Interviewer: What is the target?

Designer: A GST C-terminal domain-containing protein from Schizophora flies, possibly just one domain of it.

Interviewer: And the site?

Designer: A mostly helical surface with adjoining loops. Every structure and binding outcome here is computed rather than measured.

Interviewer: The target sequence is: MNREHLTGEYRDKVTRFKKVPALTDHNLQLSESVAMFRHLIRENIIPEHWYPRKNFGRSRIDEFLEWRQRNLGLASTDYFQQKWLVPYLQKRQPNENAVNMAEKQLNHTLNEFEQLFLHSKGFMIGDNISYADLLAICEVDQPKHIGFNPFIHRPKLDRWYKMCLLEFPPSRN

The starting 71-residue minibinder is: QDEEEEEVERVYEEMIEEVEEEVEELAKGADNEEEIEAVINLFAKLRQFLRVFYYLALFIAKKRRKEEEKQ

Structure prediction before any mutation:
């Protein structure tokens, strides 16, 4: 098997994804998400509240970005890998113990996410949706797409998720 | 009015299906556990990246539709 074939095809797929029509009119690089948001704000394509400089908004977004790497993001990806991706690629049933461990970690980090970053009203940083909300909803969606219910005993998460969907309606999901 | 939003959804669905097919083919070509792990990690990053762009593209499309409705 040719390892260069594996990396070359991934790079081609990434290049193809960078050409999504809504984001390609300025030749944006998908690998630079913060730079992408700054560019879109500068061009008046999206409002500044997506990555705000005022009222410590950028610092609060950055706090979530640091926390999620080893918490929500890691747990969401691990659950998705153990429950679906690895079994799918290996043509095998999921490892029940690994799935159970991943599920426990996912529930724990979702409890922390709700307690630390979600409020009774509004979005994560205030009254407006921001990059933190966008990334968080993607990380909640990943396990949800394969059947995990993130809302059990998490009413703030449920309310917040529904608010985010009003910004992106409607999708098949 | 929903044409741009439907196009964004259609493009996303096509892209995710293409990624899933390519990941399956790359996994068949992997020679060891290290290569399999690399494929798994790259797929997870690509999938998350696609979702970020999907949601952002939907937001942009919805905002353009609302601006057109005000005119």
């Amino acid at each position: 098997m040719n390892r260069e074939h594996l990396t070359g095809e991934y790079r081609d797929k990434v290049t193809r994804f960078k050409k999504v029509p809504a984001l390609t009119d300025h030749n944006l690089q998908l690998s630079e998400s913060v730079a992408m948001f700054r560019h879109l704000i500068r061009e008046n394509i999206i409002p500044e509240h997506w990555y705000p400089r005022k009222n410590f908004g950028r610092s609060r977004i950055d706090e979530f970005l640091e926390w999620r790497q080893r918490n929500l993001g890691l747990a969401s990806t691990d659950y998705f890998q153990q429950k679906w991706l690895v079994p799918y690629l290996q043509k095998r049933q999921p490892n029940e113990n690994a799935v159970n461990m991943a599920e426990k970690q996912l529930n724990h980090t979702l409890n922390e996410f709700e307690q630390l970053f979600l409020h009774s009203k509004g979005f994560m940083i205030g009254d407006n949706i921001s990059y933190a909300d966008l990334l968080a909803i993607c990380e909640v969606d990943q396990p949800k797409h394969i059947g995990f219910n993130p809302f059990i005993h998490r009413p703030k998460l449920d309310r917040w998720y529904k608010m985010c969907l009003l910004e992106f309606p409607p999708s098949r999901n | 009015q929903d044409e741009e939003e439907e196009e964004v959804e259609r493009v996303y669905e096509e892209m995710i299906e293409e990624v899933e097919e390519e990941v399956e083919e790359l996994a068949k070509g992997a020679d060891n556990e290290e290569e399999i792990e690399a494929v798994i990690n790259l797929f997870a990053k690509l999938r998350q990246f696609l979702r970020v762009f999907y949601y952002l593209a939907l937001f942009i499309a919805k905002k353009r539709r609302k601006e057109e409705e005000k005119q």

Do the binder mutations E22→I, A27→S and L56→V reduce affinity?

Designer: Yes, predicted affinity decreases. Neither this mutant nor the start settles reliably on the target, so contacts cannot explain why. The start remains the running best.

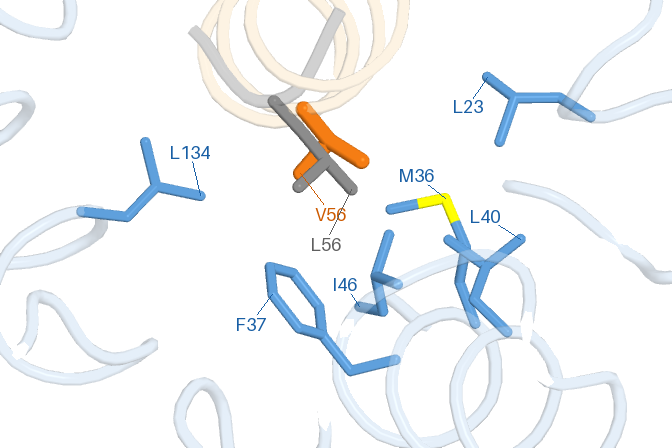
L56→V near target M36, F37 and L40, with the old side chain gray, the new one orange and target residues blue. Here and below, any dashes link polar atoms that lie close in one sampled model; the text follows the consensus of the predictions, so the two can differ.

Interviewer: Estimate the effect of K45→A, Y55→R and F59→W.

Designer: Predicted binding improves greatly, and the binder now has a defined position. On its second helix, R55 forms a salt bridge with target D141 and lies against L134 and F168. W59 nestles among target P47, H49, W50, E167 and F168, hydrogen-bonding to E167. A45 only grazes target L23. Charge pairing and a broad aromatic ring plausibly anchor the helix, though the credit is shared. This becomes the running best.

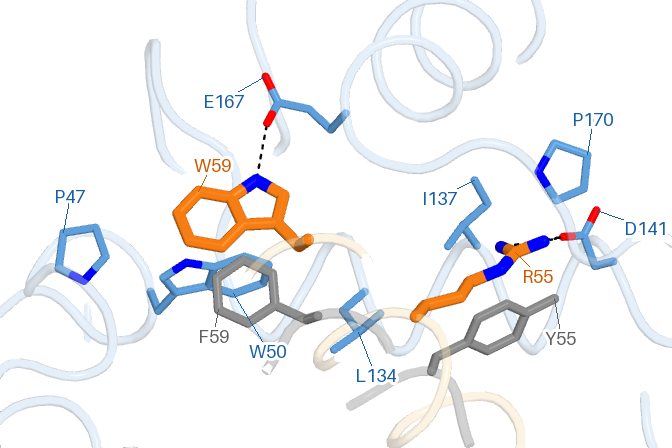
Y55→R and F59→W with target P47, W50, L134, D141 and E167.

Interviewer: Do R47→S, F49→T and R55→W leave affinity intact?

Designer: No, modelled affinity drops, and the binder shifts. S47 loses the arginine's contact with target F80. T49 trades contacts with target L23 and Q29 for P21 and a hydrogen bond to Q29. W55 keeps nonpolar contacts but cannot pair with target D141, which may contribute. None is kept.

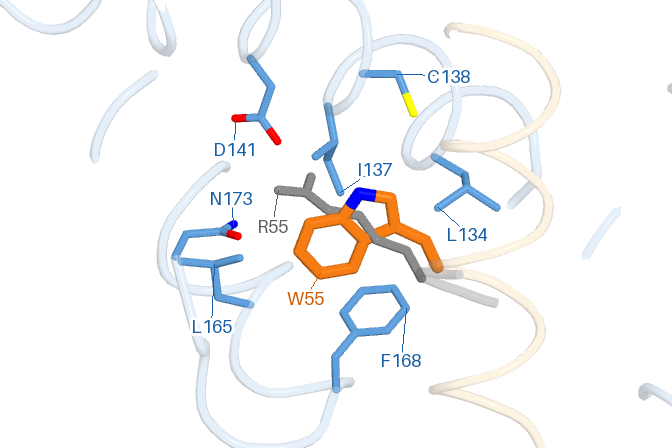
R55→W with target L134, D141, L165 and F168.

Interviewer: Do I40→V and V52→M reduce affinity?

Designer: No, predicted affinity increases. Both sit on the second helix. The smaller V40 still meets target Q81, L85 and V86, while M52 keeps L134 but loses C138. Elsewhere, binder E22 pairs with target K13, and binder A27 reaches target L89, so the whole binder may sit better. Both mutations join the running best.

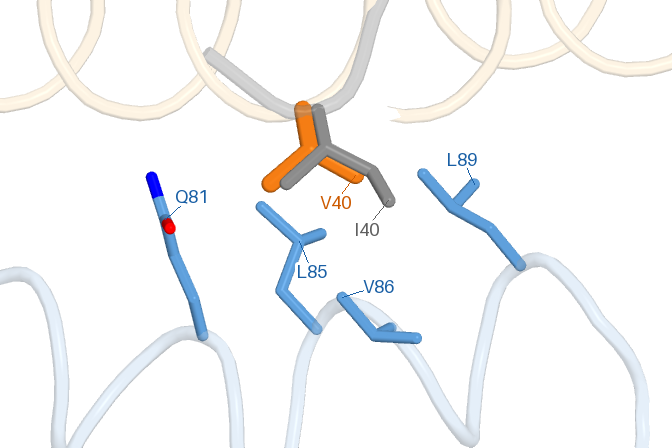
I40→V with target Q81, L85, V86 and L89.

Interviewer: How would V40→K, F53→L and I60→V affect binding?

Designer: They likely impair it. K40 loses target Q81 and puts a charge beside nonpolar L85 and V86, probably a poor match. L53 still touches target M36, but the shorter V60 only brushes target I45 and I46, loosening the I46 contact. The binder shifts, and the running best stands.

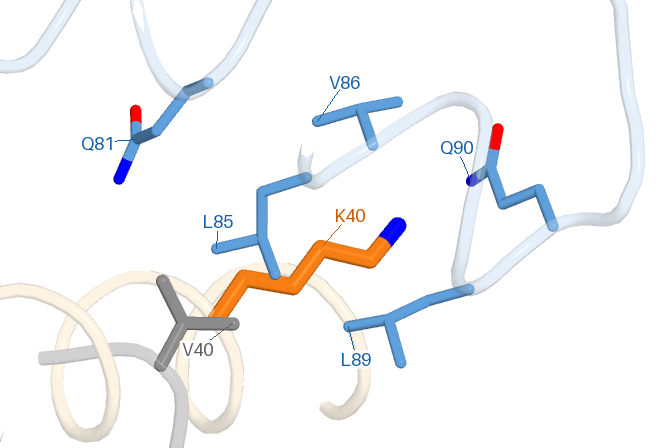
V40→K with target Q81, L85 and V86.

Interviewer: Does affinity survive A30→Y and R55→E?

Designer: No, computed affinity drops sharply. In the binder's loop, Y30 loses alanine's faint contact with target Y10. E55 still lies against target L134 and F168, but loses I137 and the salt bridge to D141. Like charges probably repel there, although the mutation is not isolated. The binder moves, and both are discarded.

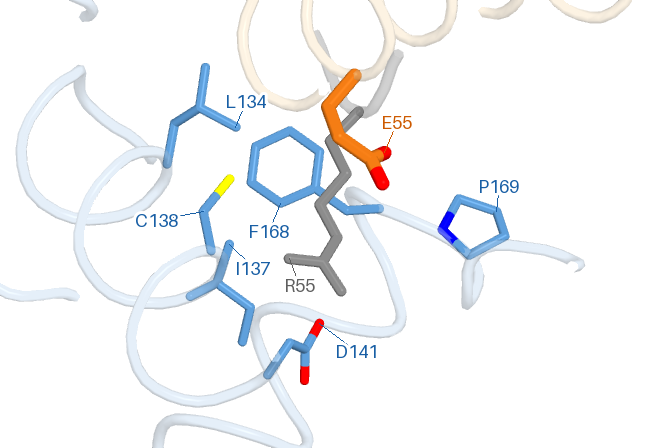
R55→E with target L134, I137, D141 and F168.

Interviewer: Do G29→W and A30→V lower affinity?

Designer: Yes, the prediction is weaker binding. At the end of the first helix, glycine only skims target Y10, whereas W29 reaches R3, L6 and Y10. But V30 makes no lasting contact, binder L26 loses target Y10 and K13, and binder E22 loses its salt bridge. Bulk at this turn may displace useful neighbours, so neither stays.

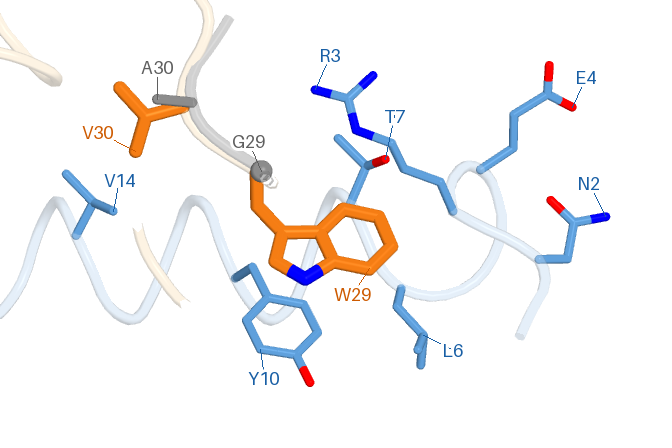
G29→W and A30→V with target R3, L6 and Y10.

Interviewer: What is your estimate for R47→S with L56→M?

Designer: Binding likely suffers badly. M56 keeps leucine's contacts with target F37 and W50 and adds I46, but S47 again lets go of target F80. The binder shifts, and its Q48 loses target Q142 and a hydrogen bond to the C138 backbone. Both mutants with S47 show these losses, suggesting that arginine's long side chain steadies this stretch. The running best is unchanged.

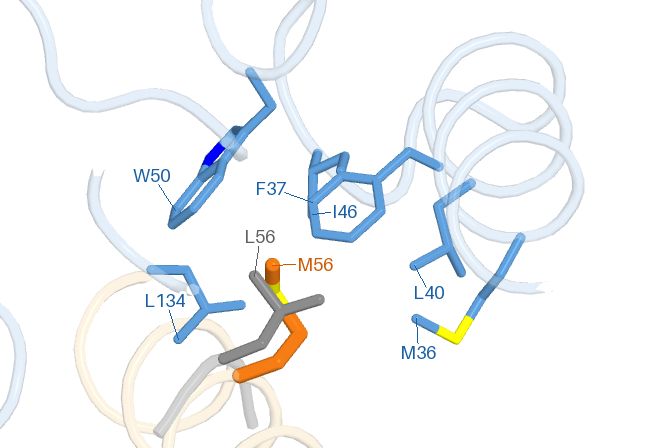
L56→M with target F37, I46 and W50.

Interviewer: Does A44→V leave affinity intact?

Designer: Predicted affinity actually increases. On the second helix, alanine only brushes target T77, Q81, L85 and Q142, while valine rests firmly against T77, F80 and Q81. It seems to fill a small gap, and the gain comes despite the loss of binder E22's salt bridge. This lone mutation earns the credit and enters the running best.

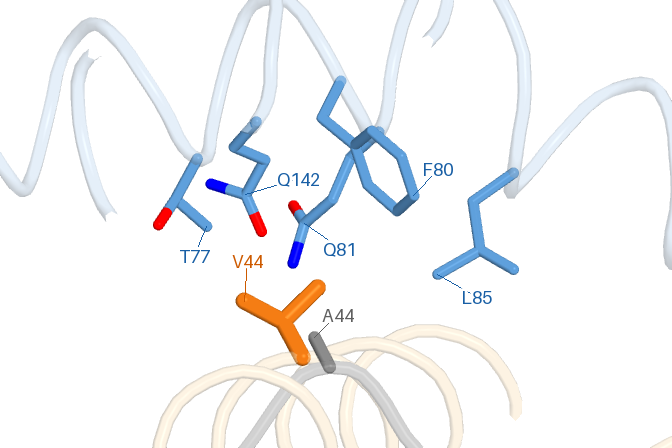
A44→V with target T77, F80 and Q81.

Interviewer: Do E9→Y and F49→M reduce affinity?

Designer: No, modelled affinity rises. On the first helix, Y9 gives up glutamate's salt bridge to target R172 but stays against it, and binder E6 takes over the pairing. Aromatic rings suit arginine's flat, charged tip, so R172 may be better held. Position 49 stays marginal, grazing target Q29 instead of L23. The running best takes both.

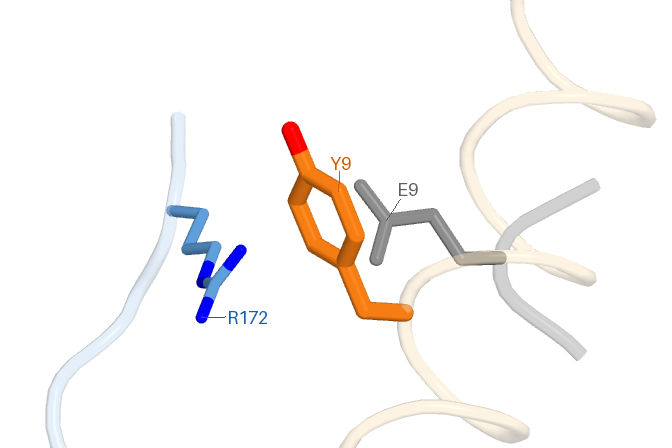
E9→Y with target R172.

Interviewer: Estimate the effect of E20→L and I36→F.

Designer: Binding likely holds about level. L20 reaches target Y88, where glutamate had no stable contact. F36 lies against target V86, L89 and Q90, where isoleucine only skimmed Q90. These added contacts do not explain the flat result, and neither mutation is adopted.

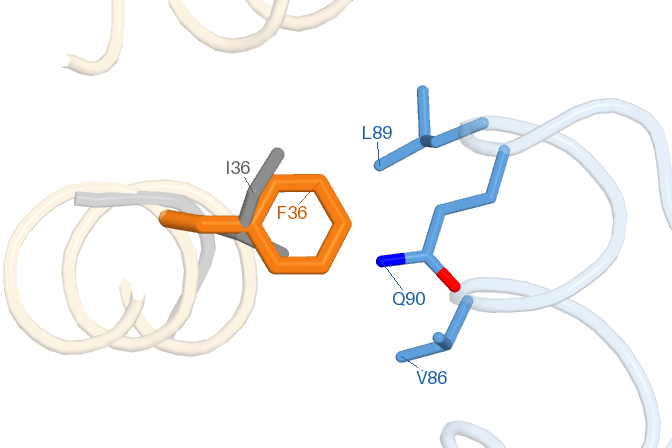
I36→F with target V86, L89 and Q90.

Interviewer: Is affinity preserved with L42→D and F53→R?

Designer: No, predicted affinity falls. Both put charges on the second helix against nonpolar target residues. D42 abandons leucine's contacts with F17 and L23 and just brushes T24. R53 still touches M36, probably less comfortably than phenylalanine. The binder shifts, its R47 loses a hydrogen bond to target H145, and the mutant is dropped.

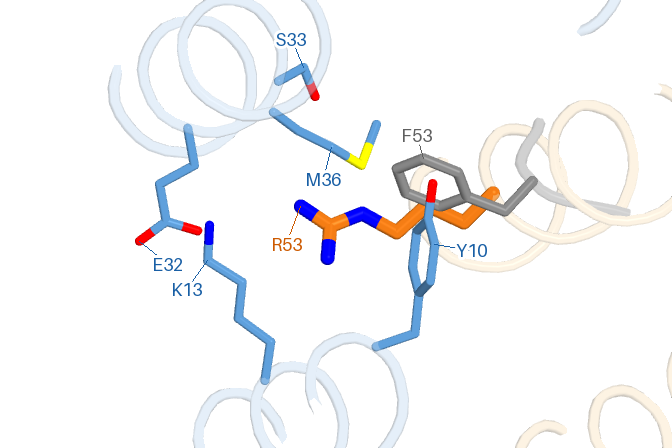
F53→R with target S33 and M36.

Interviewer: Do I36→F, L42→D and I60→L reduce affinity?

Designer: No, computed affinity is about steady, although the binder shifts. D42 again loses target F17 and L23. F36 spreads over target V86, L89 and Q90, and L60 adds target I45 to I46. Either those gains offset a loss or aspartate costs little here. The running best stays.

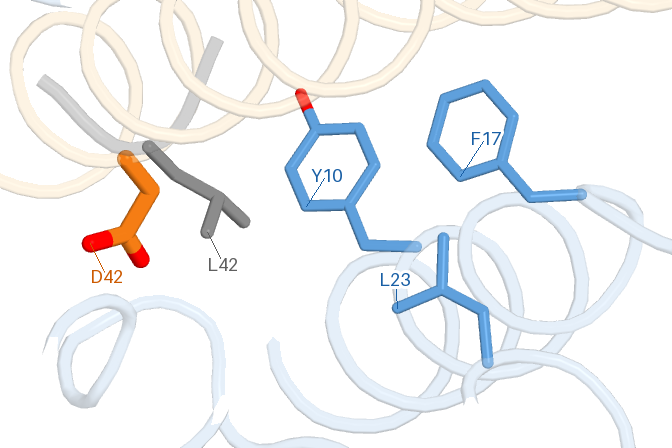
L42→D with target Y10, F17 and L23.

Interviewer: And your estimate for L42→D, F53→R and I60→L?

Designer: They likely impair binding. D42 only grazes target K18 and T24, R53 stays against M36, and L60 touches I45 and I46. So L60 does not rescue the charged pair. Comparison with the previous mutant casts suspicion on R53, though F36 is also absent here. Nothing carries forward.

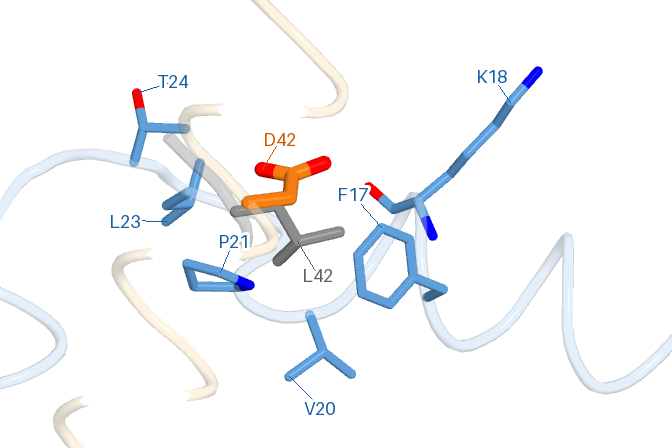
L42→D with target F17, K18, L23 and T24.

Interviewer: Do F53→Y and W59→R leave affinity intact?

Designer: No, predicted affinity drops steeply, and the binder no longer has a reliable placement. Y53 adds a hydroxyl where phenylalanine met target M36. R59 removes the ring that sat among target P47, H49, W50, E167 and F168. Losing that anchor is a plausible cause, but the tyrosine may share the blame. Both are rejected.

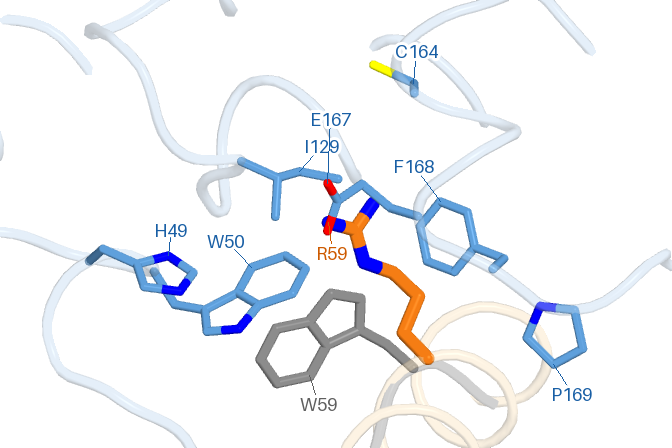
W59→R, laid onto the earlier design's pose, with target H49, W50, E167 and F168.

Interviewer: Which design is best overall?

Designer: The one carrying E9→Y, I40→V, A44→V, K45→A, F49→M, V52→M, Y55→R and F59→W. It is predicted to bind far better than the start, with a well-defined interface.

Its sequence is: QDEEEEEVYRVYEEMIEEVEEEVEELAKGADNEEEIEAVVNLFVALRQMLRMFYRLALWIAKKRRKEEEKQ

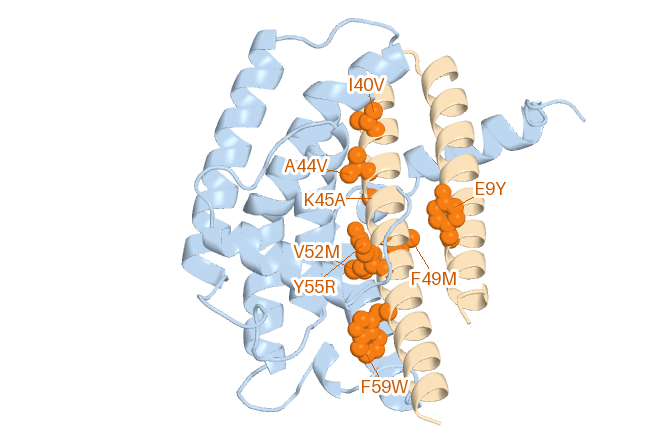
The final complex, with the target pale blue, the binder pale orange and side chains that differ from the start as orange spheres.

Interviewer: What does this target want from a binder?

Designer: The predictions favor an interface carried mainly by the second helix. That means tryptophan at 59 beside target W50 and F168, arginine at 55 to pair with D141, and arginine at 47 to reach F80 and H145. Compact valines suit 40 and 44 along the target helix bearing Q81, and nonpolar residues at 52, 53, 56 and 60 cover L134, M36, F37 and I46. On the first helix, E6 and Y9 hold target R172.

The predictions discourage an acid at 55, serine at 47, positive charges at 40, 53 or 59, and bulk at 29 and 30, though all were changed alongside other positions. Extra nonpolar contact at 20 and 36 brings no predicted gain, whereas snugly filling the gap at 44 does.